# A nanobody at the strand and helix of YtxJ

A single tryptophan marked the binding site on YtxJ, a bacillithiol system redox-active protein from a Planctomycetota bacterium. It lay midway along a β-strand, beside the end of a helix and a short loop. Every structure described here was computed, and every verdict on binding was drawn from those models rather than from measurement.

Target sequence: MPRSRAAAKLRGMTTRRITTKHEYEASFQAPLFLLFKHSPTCPISARAFREYEIFAAAHADVPTAWVHVIDERPLARDASARTGVEHQSPQALLLAHGKAVWNASHDAISRTSLAAACGAQRS

Starting nanobody, numbered sequentially along its chain: DVQLVESGGGLVQPGGSLRLSCAASGDTISRYLLGWYRQAPGKQRELVATINSDGIIYYADSVKGRFTISRDNAKNTVYLQMNSLRPEDTAVYYCNARRLREGSTALDYWGQGTLVTVSS

In the starting model, CDR3 followed the target strand around Trp102. Binder Arg98, Glu102, Gly103 and Ala106 formed hydrogen bonds along the stretch from target Ala100 to Ser105. Binder Tyr58 met target Ala81 and Arg82 on the helix, binder Leu33 covered target Gly84, and framework Tyr37 and Trp110 lay against target Lys99. This design served as the reference until a mutant surpassed it and took over that role.

## Leu33Phe

Leu33Phe, in CDR1, was predicted to be harmful. The ring kept leucine's contact with target Gly84 and reached Thr83, while binder Leu100 also settled against target Gly84. These added contacts did not explain the setback, although a rigid ring may have suited the shallow loop less well.

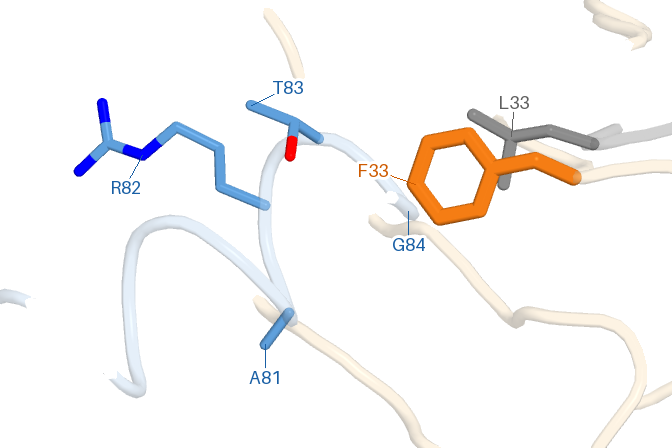
Leu33Phe is shown with the old side chain in gray, the new one in orange, and target Ala81, Arg82, Thr83 and Gly84 in blue. Dashes in these pictures mark polar contacts in a single prediction; only those that persist from model to model count as bonds in the text.

## Asp108Pro

With Asp108Pro in CDR3, the modelled interaction got much weaker. Aspartate had only grazed target Lys99, yet the mutant could not be placed reliably. Proline removes both the charge and a backbone NH, and it may have distorted the base of the loop.

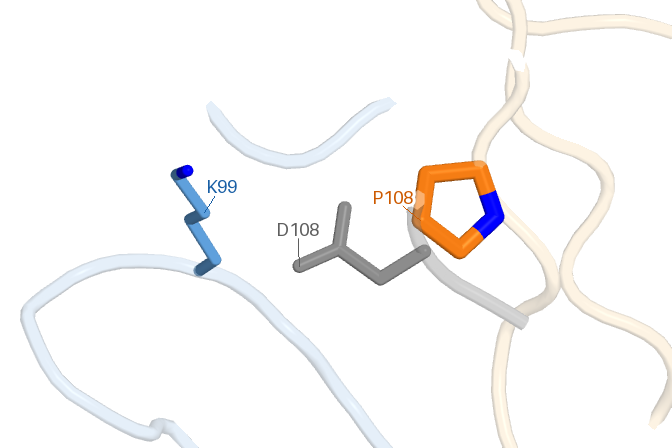
Asp108Pro is shown beside target Lys99.

## Leu100Ala

The CDR3 replacement Leu100Ala was expected to hurt. Leucine had brushed target Thr83, Gly84, Val85 and Ala100, whereas alanine rested against Val85. Binder Leu33 gained target Thr83, but binder Tyr58 lost its contact with target Ala81 and its hydrogen bond to Arg82, and binder Gly103 lost its bond to target Trp102. Leucine may have been a spacer that kept both patches aligned.

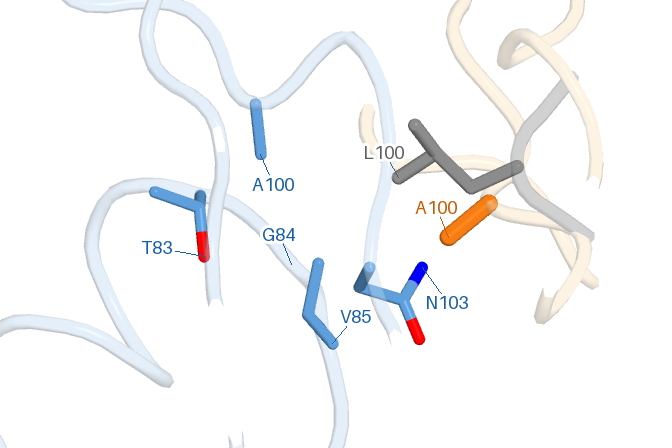
Leu100Ala is shown among target Thr83, Gly84, Val85, Ala100 and Asn103.

## Asn52Phe

Asn52Phe, in CDR2, was predicted to be very harmful. Asparagine had made marginal contact with target Gly84, and phenylalanine left no dependable binding geometry. There was probably too little room for a ring so near the target backbone.

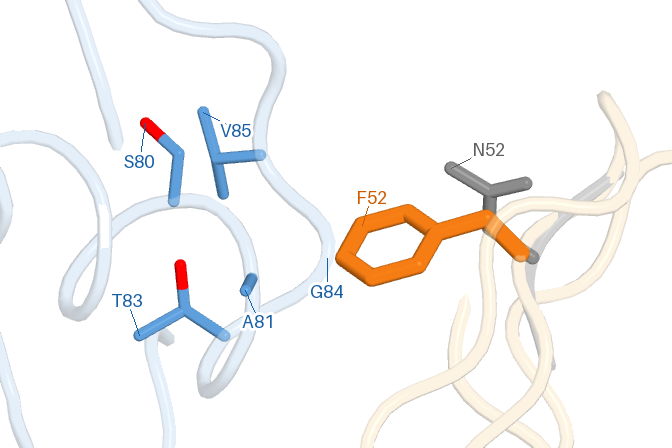
Asn52Phe is laid onto the reference pose near target Ala81, Thr83, Gly84 and Val85.

## Gly103Ile

Gly103Ile greatly weakened the modelled interaction. The backbone of this CDR3 glycine had hydrogen-bonded to target Trp102 and to the main chain of Asn103, and the mutant gave no credible complex. Glycine permits close approaches and backbone angles that a β-branched residue resists, and either could have mattered.

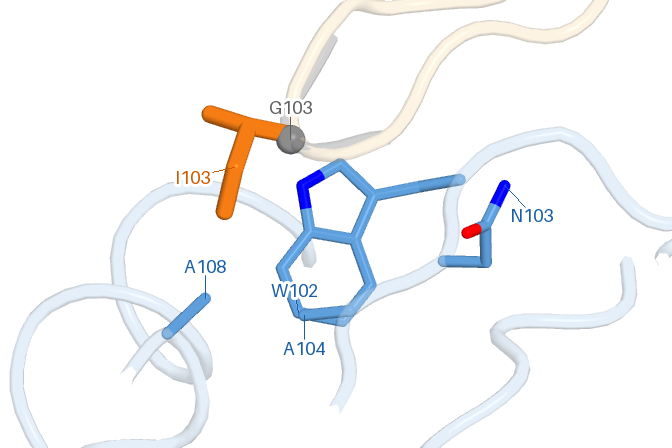
Gly103Ile is shown with target Trp102, Asn103, Ala104 and Ala108.

## Leu100Gly

Leu100Gly was expected to hurt badly. Leucine's light contacts with the target loop and strand gave way to an uncertain placement of the whole nanobody. Glycine fared worse than alanine, perhaps because it loosened CDR3 as well as removing bulk.

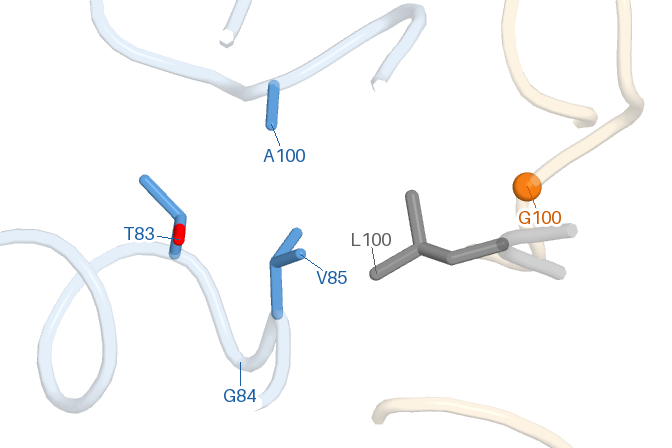
Leu100Gly is laid onto the reference pose by target Thr83, Gly84, Val85 and Ala100.

## Leu100Val

The modelled interaction got weaker with Leu100Val. Valine lay against target Val85, Ala100 and Trp102, and its backbone bonded to target Asn103. Binder Leu33 and Ile56 also gained contacts on the target helix. However, binder Tyr58 and Gly103 suffered the same losses as in the alanine mutant, and binder Arg98 approached the like charge of target Lys99. A shorter side chain seemed to buy local contact at the expense of the wider fit.

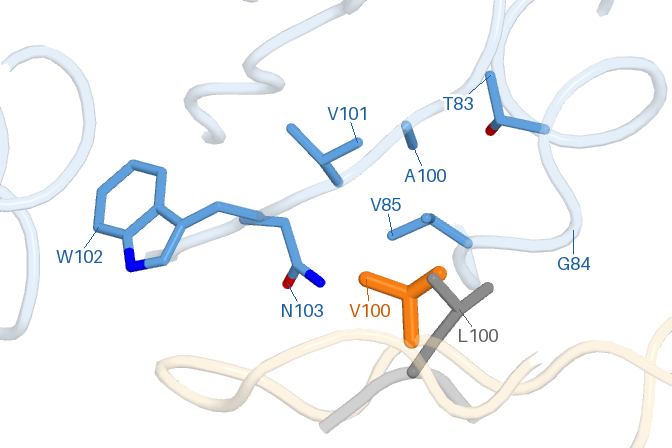
Leu100Val is shown between target Thr83 to Val85 and Ala100 to Asn103.

## Ser104Asp

Ser104Asp, in CDR3, was predicted to be harmless but brought no advantage, and it was not kept. Serine and aspartate both merely skirted target Val101 and Trp102, which suggested a position exposed enough to accept a charge.

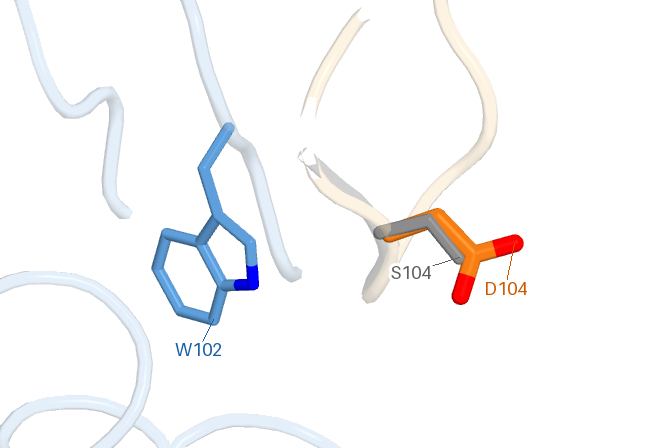
Ser104Asp is shown next to target Trp102.

## Glu102His

Glu102His was predicted to be severely harmful. In CDR3, glutamate had rested on target Ala104 and hydrogen-bonded to Ser105, including its backbone. With histidine, the complex had no trustworthy arrangement. A shorter, mostly neutral imidazole probably could not stand in for the carboxylate.

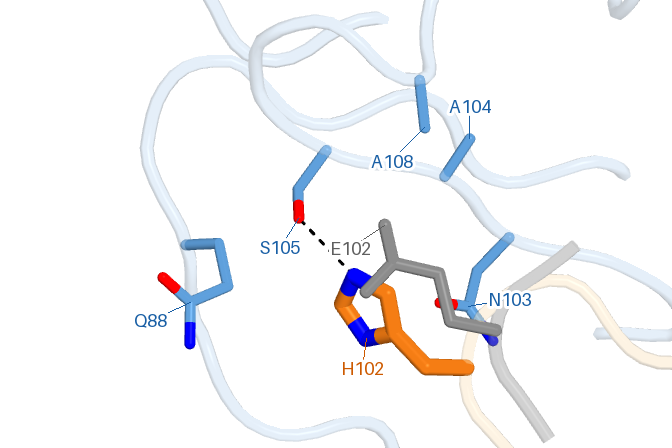
Glu102His is shown with target Gln88, Asn103, Ala104, Ser105 and Ala108.

## Ser104Arg

Ser104Arg was expected to help, and this mutant became the reference. Arginine, like serine, stayed at the fringe of target Val101 and Trp102, so the contacts did not account for the gain. The replacement was carried forward.

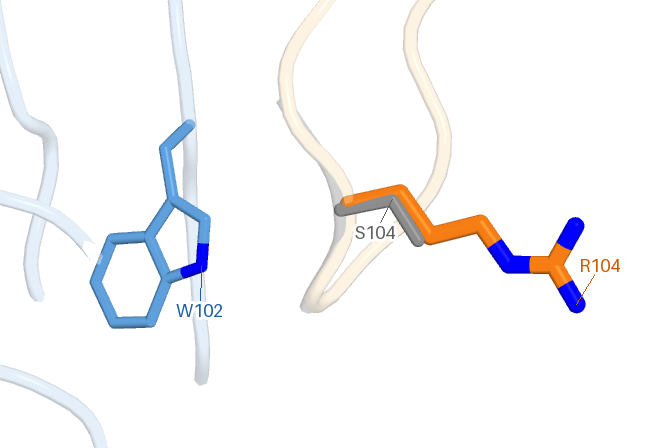
Ser104Arg is shown next to target Trp102.

## Arg99Leu

Arg99Leu left the modelled interaction about the same and was not retained. Neither residue made lasting contact with the target, which probably explained why this CDR3 position could trade a charge for a hydrocarbon.

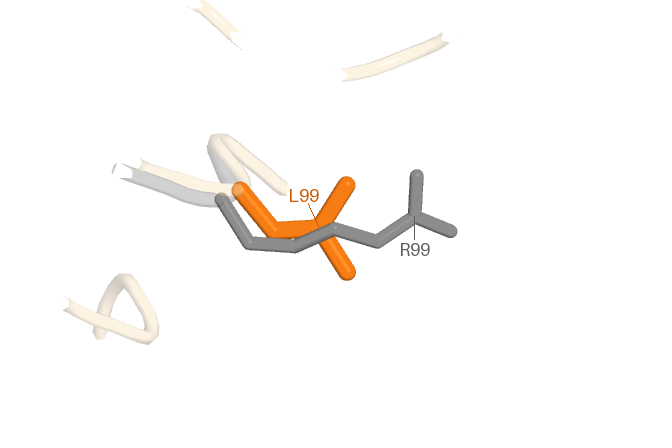
Arg99Leu is shown with no target residue near enough to be drawn.

## Ala106Phe

The Ala106Phe mutant had a far weaker modelled interaction. This CDR3 alanine had nestled against target Val101, with a hydrogen bond joining their backbones. Phenylalanine yielded no reliable complex, plausibly because its bulk held the two main chains apart.

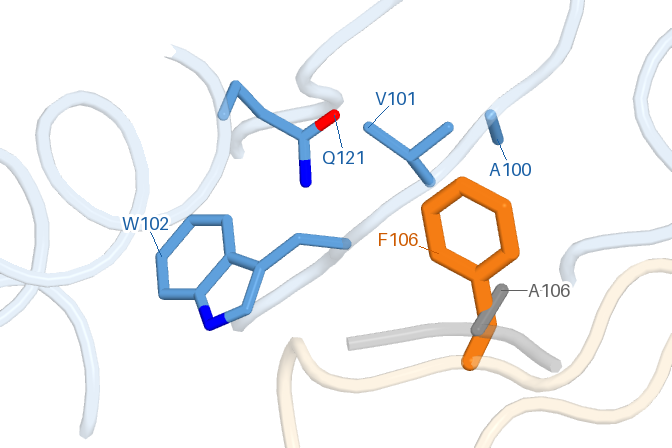
Ala106Phe is laid onto the reference pose beside target Ala100, Val101, Trp102 and Gln121.

## Arg98His

Arg98His, near the start of CDR3, was expected to hurt greatly. Arginine had lain along target Lys99 and hydrogen-bonded to the backbone of target Ala100, while the mutant's position was left in doubt. Histidine likely lacked the reach to do both jobs.

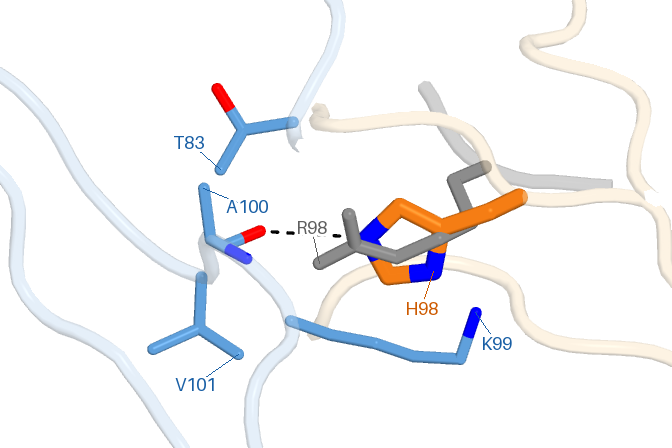
Arg98His is shown with target Thr83, Lys99, Ala100 and Val101.

## Ala106Arg

Ala106Arg was predicted to be strongly harmful. In place of alanine's close pairing with target Val101, no convincing binding mode emerged. A flexible cation had now failed like an aromatic ring, pointing to size as the shared problem.

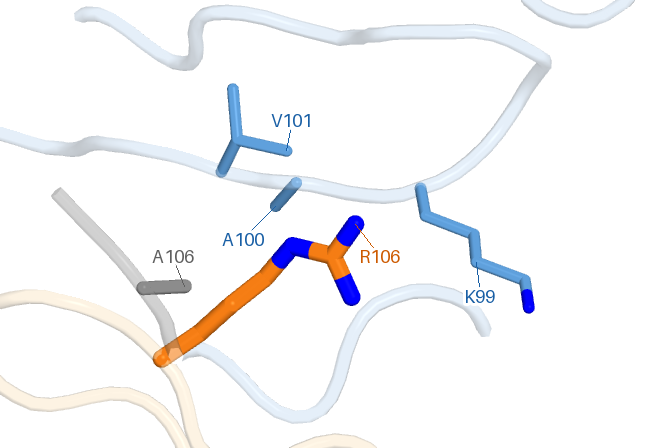
Ala106Arg is shown by target Lys99, Ala100 and Val101.

## Thr50Phe

With Thr50Phe in CDR2, the modelled interaction weakened sharply. Threonine had only just reached target Ala81, and the mutant found no well-defined seat. As at binder position 52, faint contact apparently did not mean room for a ring.

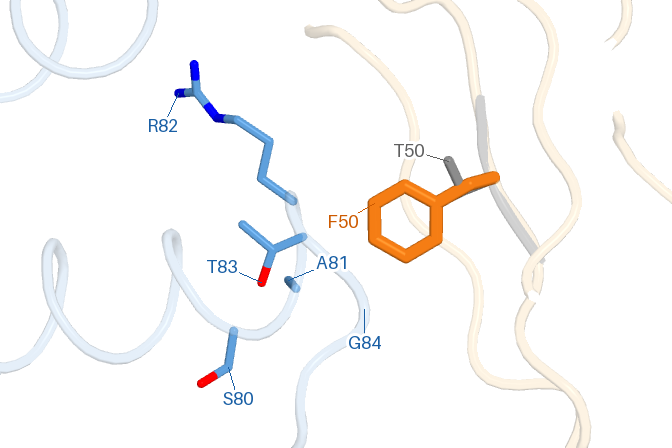
Thr50Phe is laid onto the reference pose near target Ser80 to Gly84.

## Glu102Thr

Glu102Thr was expected to hurt severely. Threonine hydrogen-bonded to target Asn103 but gave up glutamate's contact with Ala104 and its bonds to Ser105. Together with the histidine mutant, this suggested that polarity was not enough without glutamate's length and carboxylate.

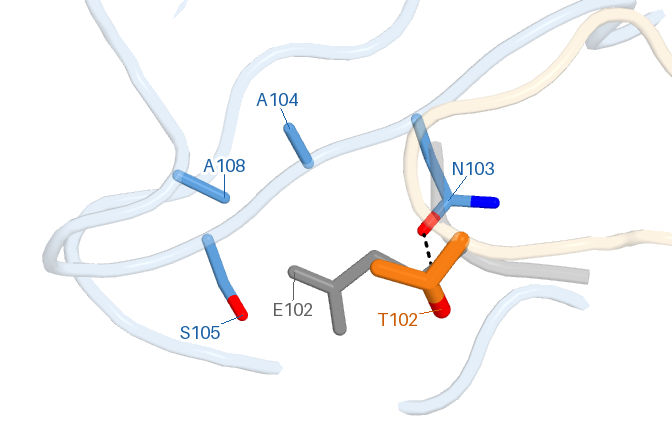
Glu102Thr is shown with target Asn103, Ala104, Ser105 and Ala108.

## Asp108Glu

Asp108Glu was predicted to be helpful and entered the reference. Where aspartate had scarcely reached target Lys99, glutamate formed a salt bridge, presumably thanks to its extra methylene group. That gain appeared to outweigh two costs: binder Trp110 lost contact with the same lysine, and binder Asp54 came near the like charge of target Glu86.

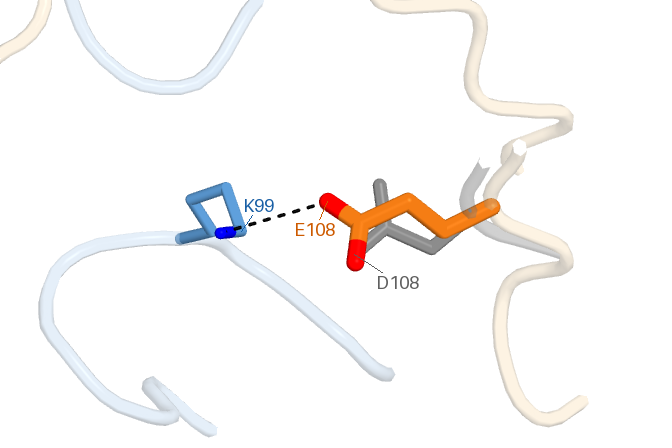
Asp108Glu is shown beside target Lys99.

## Ser104Arg with Asp108Glu

The best design overall combined Ser104Arg and Asp108Glu. Its modelled interaction was far stronger than that of the starting nanobody, although the interface was predicted with only moderate confidence.

Final sequence: DVQLVESGGGLVQPGGSLRLSCAASGDTISRYLLGWYRQAPGKQRELVATINSDGIIYYADSVKGRFTISRDNAKNTVYLQMNSLRPEDTAVYYCNARRLREGRTALEYWGQGTLVTVSS

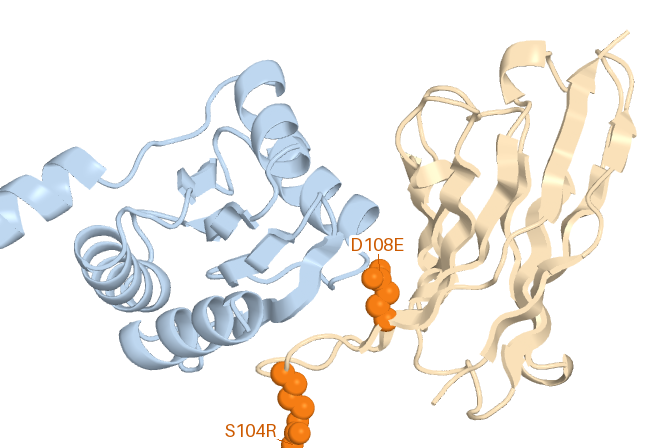
The final complex is shown with the target in pale blue, the binder in pale orange, and the side chains from Ser104Arg and Asp108Glu as orange spheres.

## What YtxJ wanted from a binder

The predictions favored a CDR3 fitted closely to the target strand. Small residues, binder Gly103 and Ala106, suited the points where the backbones paired. Long charged side chains served on either side: binder Arg98 reached the backbone of target Ala100, binder Glu102 reached target Ser105, and binder Glu108 paired with target Lys99.

Toward the target helix and loop, the models preferred leucine at binder positions 33 and 100. Binder Tyr58 and Tyr37 supplied contacts to the helix and strand respectively, though neither was varied. Arginine was favored at binder position 104 for no evident structural reason, while position 99 accepted arginine or leucine.

The predictions disfavored bulk at binder positions 103 and 106, phenylalanine at 33, 50 and 52, shorter side chains at 98, 100 and 102, and proline at 108. New contacts were not expected to pay when they came at the cost of the existing hydrogen bonds.